Nanobody design against the bacterial UPF0235 protein DDG59_06610

The target was DDG59_06610, a bacterial protein of the UPF0235 family. Its sequence, which may represent a single domain, was: MTMRTERKFHDSSGGTAFVVRVVPKSARNEVAELMSDGTVRIHLTAPPVEGKANRQLIEFLADLFQVKASRVAILAGEKSKEKIISVEGLSPTAVEKILRDNIRDK

The site combined the target's N-terminal segment, a hydrophobic patch on its strands and a charged loop. The starting nanobody was: QVQLVQSGGGLVQAGGSLRLSCAASVRGYSVVVMGWYRQAPGKQRELVADIFSSGSTDYADSGKGRFTISRDNAKNTVYLQMNRLKPEDTAVYYCHAYVRDNSFEEAWGQGTQVTVSS

Predicted starting complex, target first:
């Protein structure tokens, strides 16, 4: 039996996943940079305490993408600065455009 | 597709140690995160530990302080050192990876039994 791939990115719903690096305790919530390896650096005001930064991250991204918070999930790295994020109902092209359009430019 | 080949596991007395290994076969894919899940009979598969290619780690509480995950990026291989094993650690351990190939895909290893006798 070929090894079966199990997706936590809601693979039946259609959507996009990407890597985020979180910088907590920042002055404001913002998309700071789209790094060359495709990682998105995001600044959050929340402290680096269990769960607070994750909730703020989900809420920030849901607002940015104009989707309900239930459509944004952390697939990996819950206790890590790096995380895999999924968003339901948006194509990779749409996600990338929204992120690039919202990079804090100076 | 990515294949994950596990080695290690077996029977050990409580207080003992085991080291699990898992090698990913990569065909131009980027293996973003690798890690270990475990499943005891009648329970759901649960995270044990993950490690990103950067070295960033994520440990479940159940093995924290006793288990150490490490990664050799050149070999696309992840290791789980399990110390001070308890009967409660008895489970099938599955290697897991997220691989970037235009989008993210998951891959799972075949599973290896770890049995800790009291």
């Amino acid at each position: 039996m070929t090894m079966r791939t199990e997706r936590k990115f809601h693979d039946s719903s259609g959507g996009t996943a990407f890597v985020v690096r979180v910088v907590p305790k920042s002055a404001r919530n913002e998309v700071a940079e789209l790094m060359s390896d495709g990682t998105v650096r995001i600044h959050l005001t929340a402290p680096p305490v269990e769960g607070k930064a994750n909730r703020q991250l989900i809420e920030f991204l849901a607002d940015l993408f104009q989707v309900k918070a239930s459509r944004v999930a952390i697939l990996a790295g819950e206790k890590s600065k790096e995380k895999i994020i999924s968003v339901e109902g948006l194509s990779p092209t749409a996600v990338e455009k929204i992120l690039r359009d919202n990079i804090r430019d100076k | 597709q990515v294949q994950l080949v596990q080695s290690g596991g077996g029977l050990v007395q409580a207080g003992g140690s085991l080291r699990l290994s898992c090698a990913a076969s990569v065909r131009g894919y980027s293996v973003v995160v690798m890690g270990w899940y475990r499943q005891a009979p009648g329970k759901q598969r649960e995270l044990v530990a993950d490690i990103f290619s950067s070295g960033s780690t994520d440990y479940a509480d159940s093995g924290k302080g006793r288990f150490t995950i490490s990664r050799d990026n050149a070999k696309n291989t992840v290791y789980l050192q399990m110390n001070r094993l308890k009967p409660e650690d008895t489970a099938v351990y599955y290697c897991h990876a997220y691989v970037r190939d235009n989008s993210f895909e998951e891959a799972w290893g075949q599973g290896t039994q770890v049995t800790v006798s009291s």

On the target, the patch included Ala17, Val19, Leu75, Ala76 and Ile84, and the loop ran from Gly77 to Lys81. Numbering is sequential along each chain and follows no antibody scheme. All structures were computer models, and the effects on binding were predicted from them rather than measured. Each step mutated the incumbent, meaning the best nanobody so far, and mutations were carried forward only when the variant replaced it.

Step 1 was D58M in CDR2. Asp58 lay against target Gly77 and Lys79 and hydrogen-bonded to the backbone of Glu78 and Lys79. With this mutation, the binder's engagement with the target was predicted to be severely impaired. The variant could not be placed reliably, perhaps because methionine cannot replace a carboxylate's hydrogen bonds to the loop.

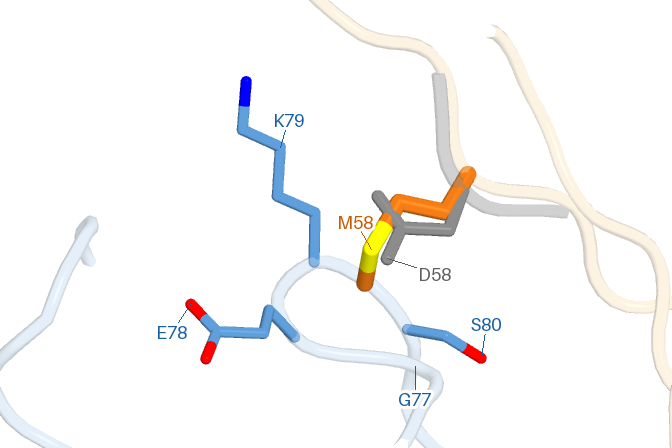
D58M overlaid on the earlier pose, with the old side chain gray, the new one orange and target Gly77 to Ser80 blue. These views use one predicted model apiece and draw its polar contacts as dashes; the text follows the consensus of the predictions, so the two can differ.

Step 2, D58N+Y98I, changed the same loop-binding aspartate along with CDR3 Tyr98, which rested on target Leu75, Ala76 and Ile84. When the pair was introduced, the modelled complex was weaker. The binder shifted, bringing its Val32 onto target Ile84. Asn58 only grazed the loop, and Ile98 retained just the Ile84 contact. The lost backbone hydrogen bonds were a plausible cause, though neither mutation was tested alone.

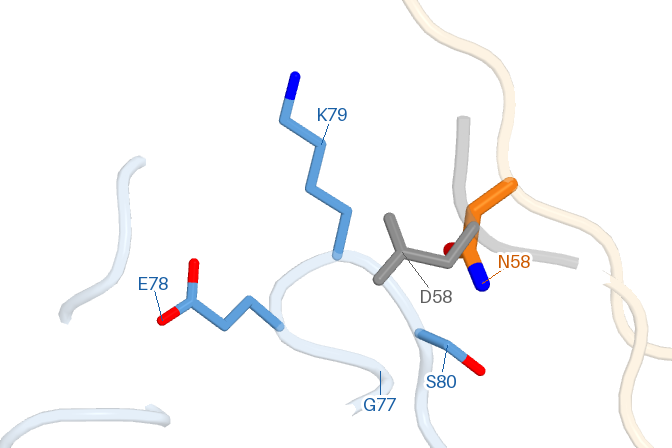
D58N beside target Gly77, Glu78, Lys79 and Ser80.

Step 3 was S56G+T57R+D58Q. Next to Asp58 and its hold on the loop, Ser56 brushed target Ser80 and Glu82, and Thr57 brushed target Lys79 and Ser80. The variant was expected to be less able to bind. In a shifted pose, Gln58 hydrogen-bonded to the backbone of target Lys79 and Ser80, Gly56 skimmed target Glu82, and Arg57 found no lasting partner. The longer glutamine may have fitted the loop less well, but the other mutations could also have contributed.

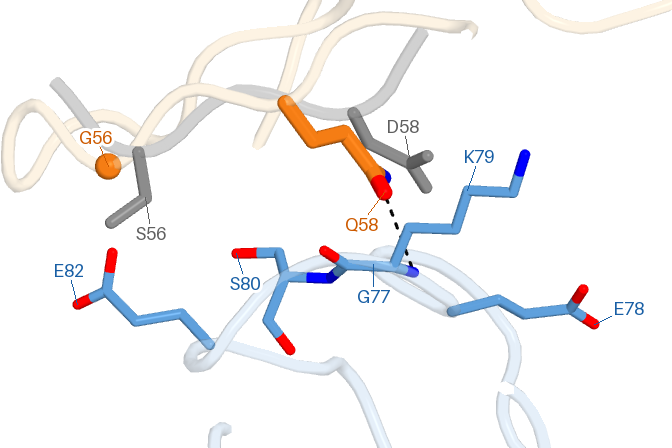
D58Q and S56G with target Gly77 to Ser80 and Glu82.

Step 4 was V33L+F104L+E105K. Val33 in CDR1 touched target Ile84. In CDR3, Phe104 covered target Ala17, Phe18, Val19 and Ile84, while Glu105 just reached target Arg7. Against the incumbent, predicted binding was about equivalent, and the mutations were not kept. Both leucines met target Ile84, and Leu104 also held Ala17 and Phe18 of the target. Lys105 had no stable contact, and binder Tyr98 left target Leu75 as the pose moved. Leucine apparently preserved enough hydrophobic cover.

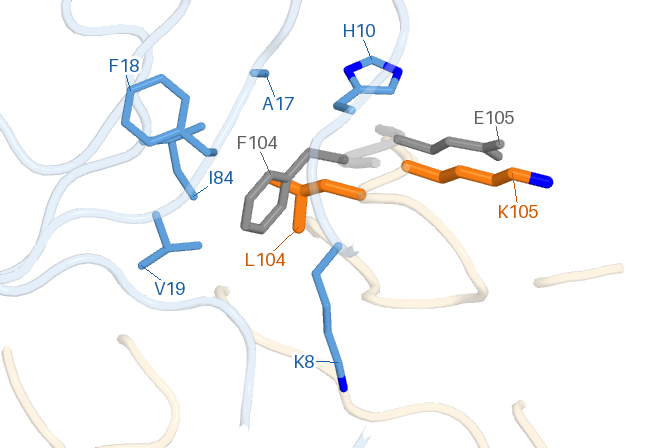
F104L and E105K, with the old binder overlaid on the new pose, near target Ala17, Phe18, Val19 and Ile84.

Step 5, E106N, replaced a CDR3 glutamate that hydrogen-bonded to the backbone of target Lys8. The mutation left computed affinity about the same, so the incumbent stayed. Asn106 only grazed target Arg7 and Phe9, but a shift brought binder Gln44 against target Thr5 and paired the backbones of binder Arg45 and Leu47 with target Glu6 and Arg4. The original bond may have been dispensable, or offset by these framework contacts.

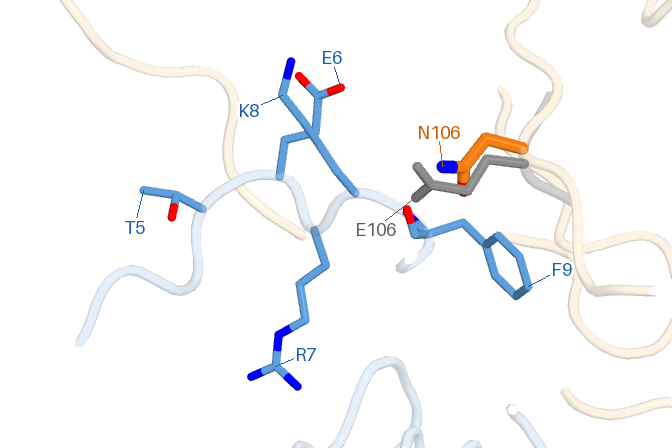
E106N alongside target Thr5 to Phe9.

Step 6 was F52G in CDR2, where the phenyl ring lay across target Ala76, Gly77, Glu82, Lys83 and Ile84. With glycine there, the binder's engagement was predicted to be greatly impaired. No dependable pose emerged. The ring probably provided central packing across the strands flanking the loop, which a residue without a side chain could not supply.

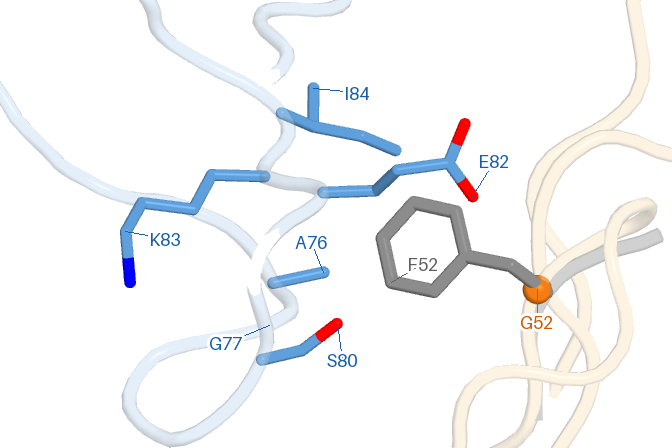
F52G overlaid on the earlier pose, with target Ala76, Gly77 and Glu82 to Ile84.

Step 7, Y98K, replaced the tyrosine lying on target Leu75, Ala76 and Ile84. When lysine was introduced, the modelled complex was about as tight as before, and the incumbent remained. Lys98 kept the Ile84 contact, presumably through its hydrocarbon stem. In the altered pose, binder Asn102 formed a backbone hydrogen bond with target Ala17 and touched target Pro92, which may have compensated for the missing ring.

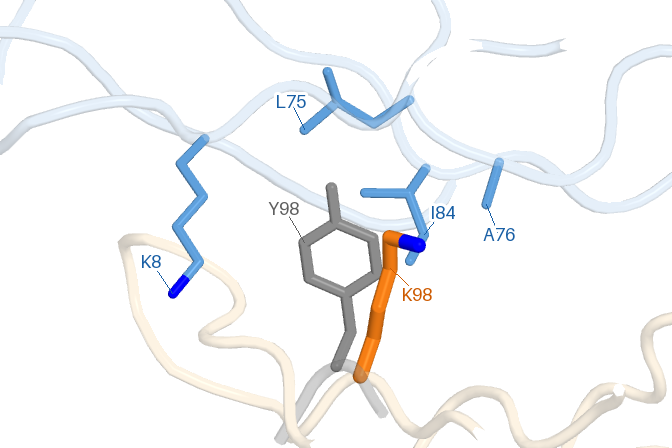
Y98K with target Lys8, Leu75, Ala76 and Ile84.

Step 8 was F52L+R100D+S103L. Phe52 spanned the strands beside the target loop, Arg100 hydrogen-bonded to the backbone of target Asp37, and Ser103 had no regular partner. The variant was expected to be far less able to bind, and its placement was uncertain. Leucine may have been a poor substitute for the flat ring, although the charge reversal at binder position 100 and the mutation at 103 could not be excluded.

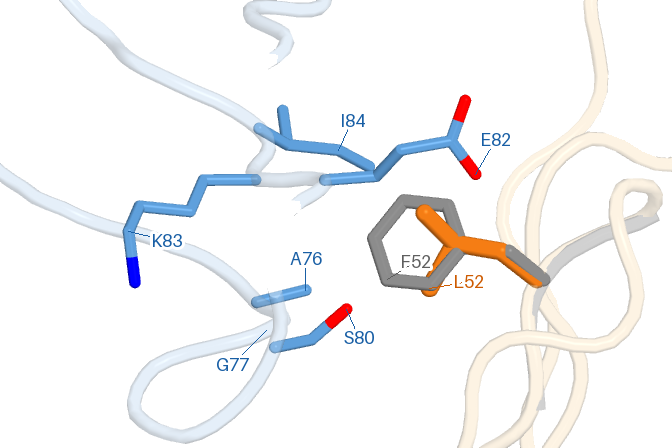
F52L overlaid on the earlier pose, near target Ala76, Gly77 and Glu82 to Ile84.

Step 9, D58I, returned to the aspartate bonded to the backbone of target Glu78 and Lys79. The mutation severely compromised predicted affinity and left no trustworthy pose. Branched isoleucine fared like flexible methionine, suggesting that the loop needed a polar partner here.

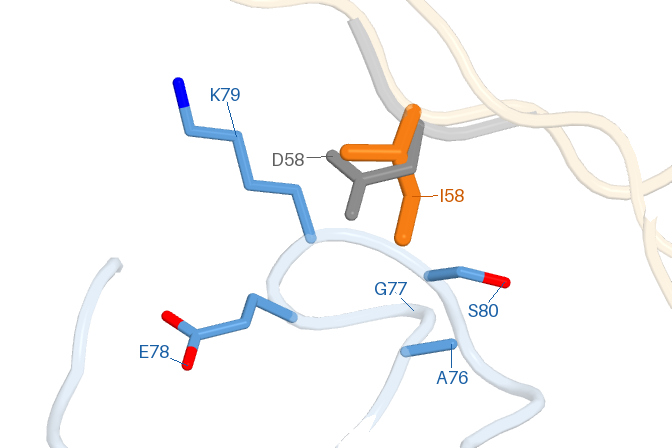
D58I overlaid on the earlier pose, beside target Ala76 to Ser80.

Step 10 was D101G, at a CDR3 position with no persistent target contact. With this mutation, engagement was predicted to be enhanced, and the variant became the incumbent. Gly101 had no persistent contact either, but the pose shifted and binder Val32 settled on target Ile84. Contacts at the mutated position did not explain the gain. Added flexibility or the loss of a charge may have helped CDR3 adjust.

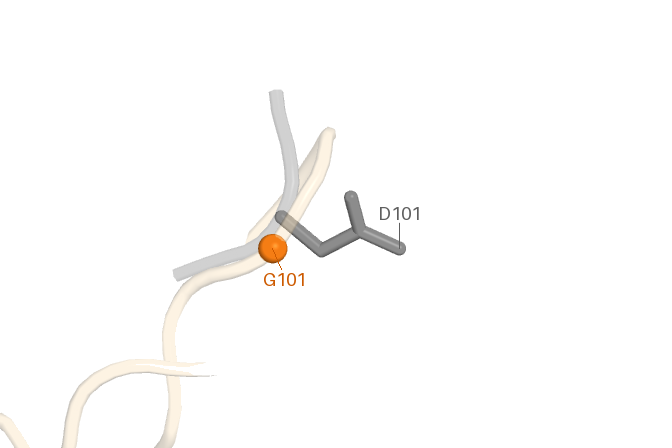
D101G, with no target residue near enough to be drawn.

Step 11 added F52H+S56G+E105D to the D101G design. Phe52 sat on the target strands, Ser56 brushed target Ser80 and Glu82, and Glu105 now lacked a stable contact. When these mutations were introduced, the complex was predicted to be much weaker, with no reliable pose. Histidine's smaller, more polar ring was the likeliest cause, given the earlier results at position 52, but it was not isolated.

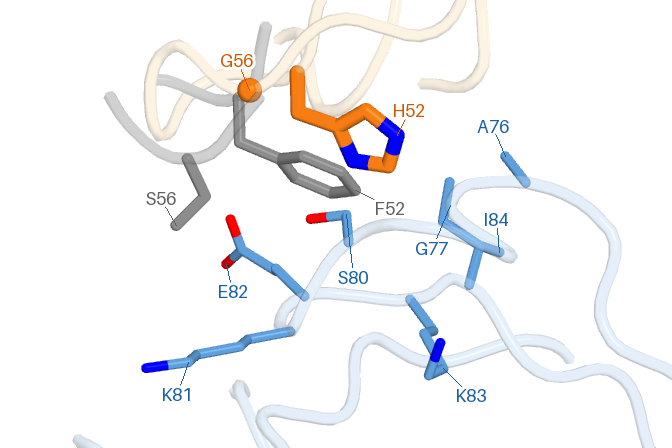
F52H and S56G with target Ala76, Gly77 and Ser80 to Ile84.

Step 12 was V32M+D58L+Y98D. Val32 touched target Ile84, Asp58 held the loop backbone, and Tyr98 covered target Leu75, Ala76 and Ile84. The variant was expected to be far less capable of binding, and the model could not settle its position. Leucine at 58 probably shared the defect of methionine and isoleucine, while a carboxylate facing the hydrophobic patch may have added to it.

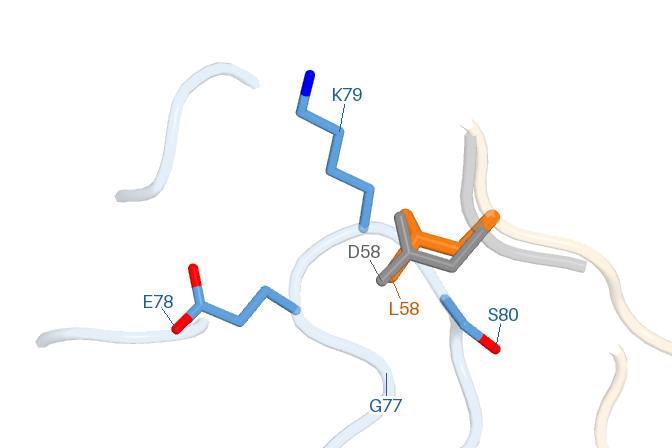
D58L overlaid on the earlier pose, next to target Gly77 to Ser80.

Step 13 was D50S+F52G+Y98I. Asp50 in CDR2 skimmed target Ala76 and Gly77, while the contacts of both Phe52 and Tyr98 included target Ala76 and Ile84. Compared with the incumbent, computed binding was far worse, and no credible pose was found. F52G alone had done the same to the starting design, so it could have accounted for this result.

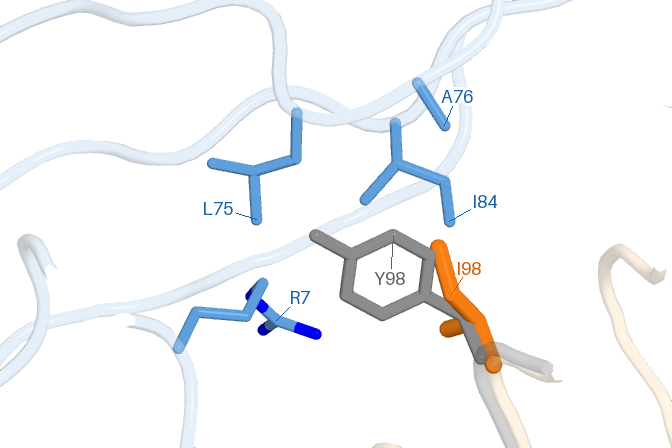
Y98I overlaid on the earlier pose, with target Arg7, Leu75, Ala76 and Ile84.

Step 14 was F104Q+E106Y. Phe104 covered target Ala17, Phe18, Val19 and Ile84, and Glu106 now only grazed target Arg7. The mutations sharply reduced predicted affinity. Gln104 scarcely reached target Ala17, and Tyr106 made glancing contacts with target Arg7 and Phe9 to Asp11. Binder Tyr98 slid from target Leu75 and Ala76 onto Ala17. Since a variant with Leu104 had been tolerated, lost hydrophobic cover was a likely cause, though Tyr106 may have contributed.

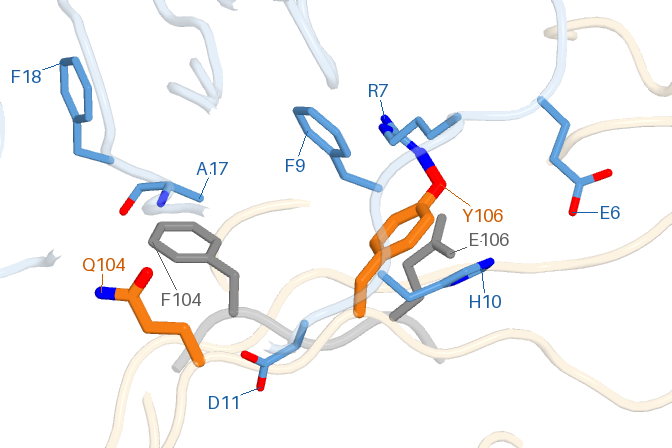
F104Q and E106Y with target Arg7, Phe9 to Asp11, Ala17 and Phe18.

Step 15 was S56D+E106R. Ser56 made light contact with target Ser80 and Glu82, as did Glu106 with target Arg7. With this pair, engagement was predicted to be enhanced, making it the new incumbent. Arg106 formed a salt bridge with target Glu6, binder Val33 gained contact with target Ile84, and binder Asp58 added a hydrogen bond to the backbone of target Gly77. Asp56 sat near the like charge of target Glu82, so the salt bridge was the more obvious explanation, although the mutations were not separated.

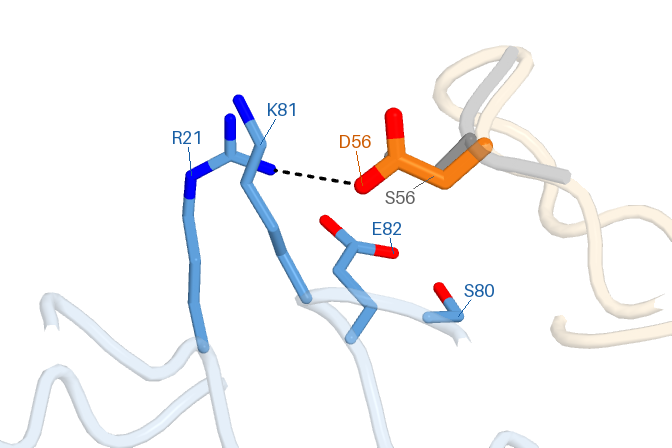
S56D near target Arg21, Ser80, Lys81 and Glu82.

Step 16 was V32I+V33L+Y98F. All three original residues touched target Ile84, and Tyr98 also met target Leu75 and Ala76. When the mutations were introduced, the modelled complex was tighter, and they were kept. Leu33 rested on target Ile84 and Phe98 on target Leu75 and Ile84, while Ile32 only brushed target Val19 and Ile84. A more hydrophobic cluster may have suited the patch, but the contacts did not clearly explain the gain or single out a mutation.

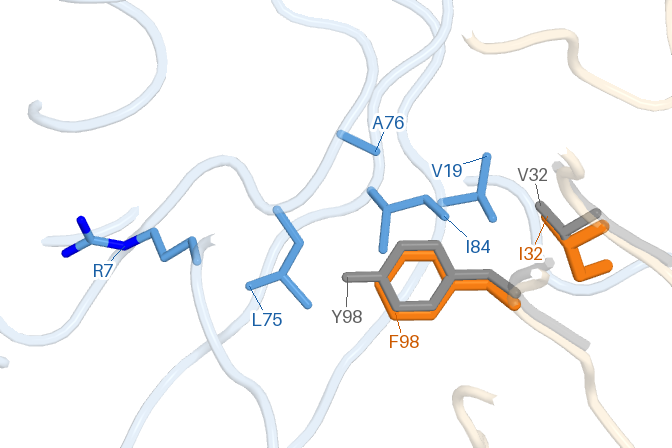
Y98F and V32I with target Val19, Leu75, Ala76 and Ile84.

The best design overall carried V32I+V33L+S56D+Y98F+D101G+E106R. It was predicted to bind far better than the starting nanobody, and its interface was modelled with confidence. Its sequence was: QVQLVQSGGGLVQAGGSLRLSCAASVRGYSVILMGWYRQAPGKQRELVADIFSSGDTDYADSGKGRFTISRDNAKNTVYLQMNRLKPEDTAVYYCHAFVRGNSFERAWGQGTQVTVSS

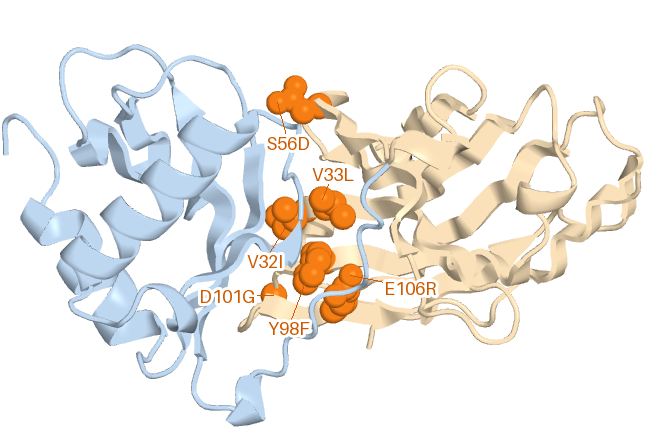
The final complex, with the target pale blue, the binder pale orange and side chains that differ from the start as orange spheres.

The predictions favored keeping two CDR2 anchors. Phe52 laid a hydrophobic ring over target Gly77 and Glu82 to Ile84. Asp58 offered a short carboxylate to the backbone of target Gly77 to Lys79 and, in the final model, a salt bridge to target Arg4. Nearby, binder Ser54 hydrogen-bonded to target Glu82 and binder Asp61 paired with target Lys79, while framework Tyr37, Gln44, Arg45, Leu47 and Trp108 held target Arg4 to Glu6. These supporting positions were never mutated.

Around target Ile84, the models favored hydrophobic side chains at binder positions 33, 98 and 104, with leucine, phenylalanine and phenylalanine in the best design, although 98 also tolerated lysine. They preferred glycine to aspartate at 101 and, in combination with Asp56, an arginine at 106 facing target Glu6. The changes they argued against were removing the phenyl ring at 52, replacing Asp58, especially with a hydrophobic residue, and probably placing a polar side chain at 104.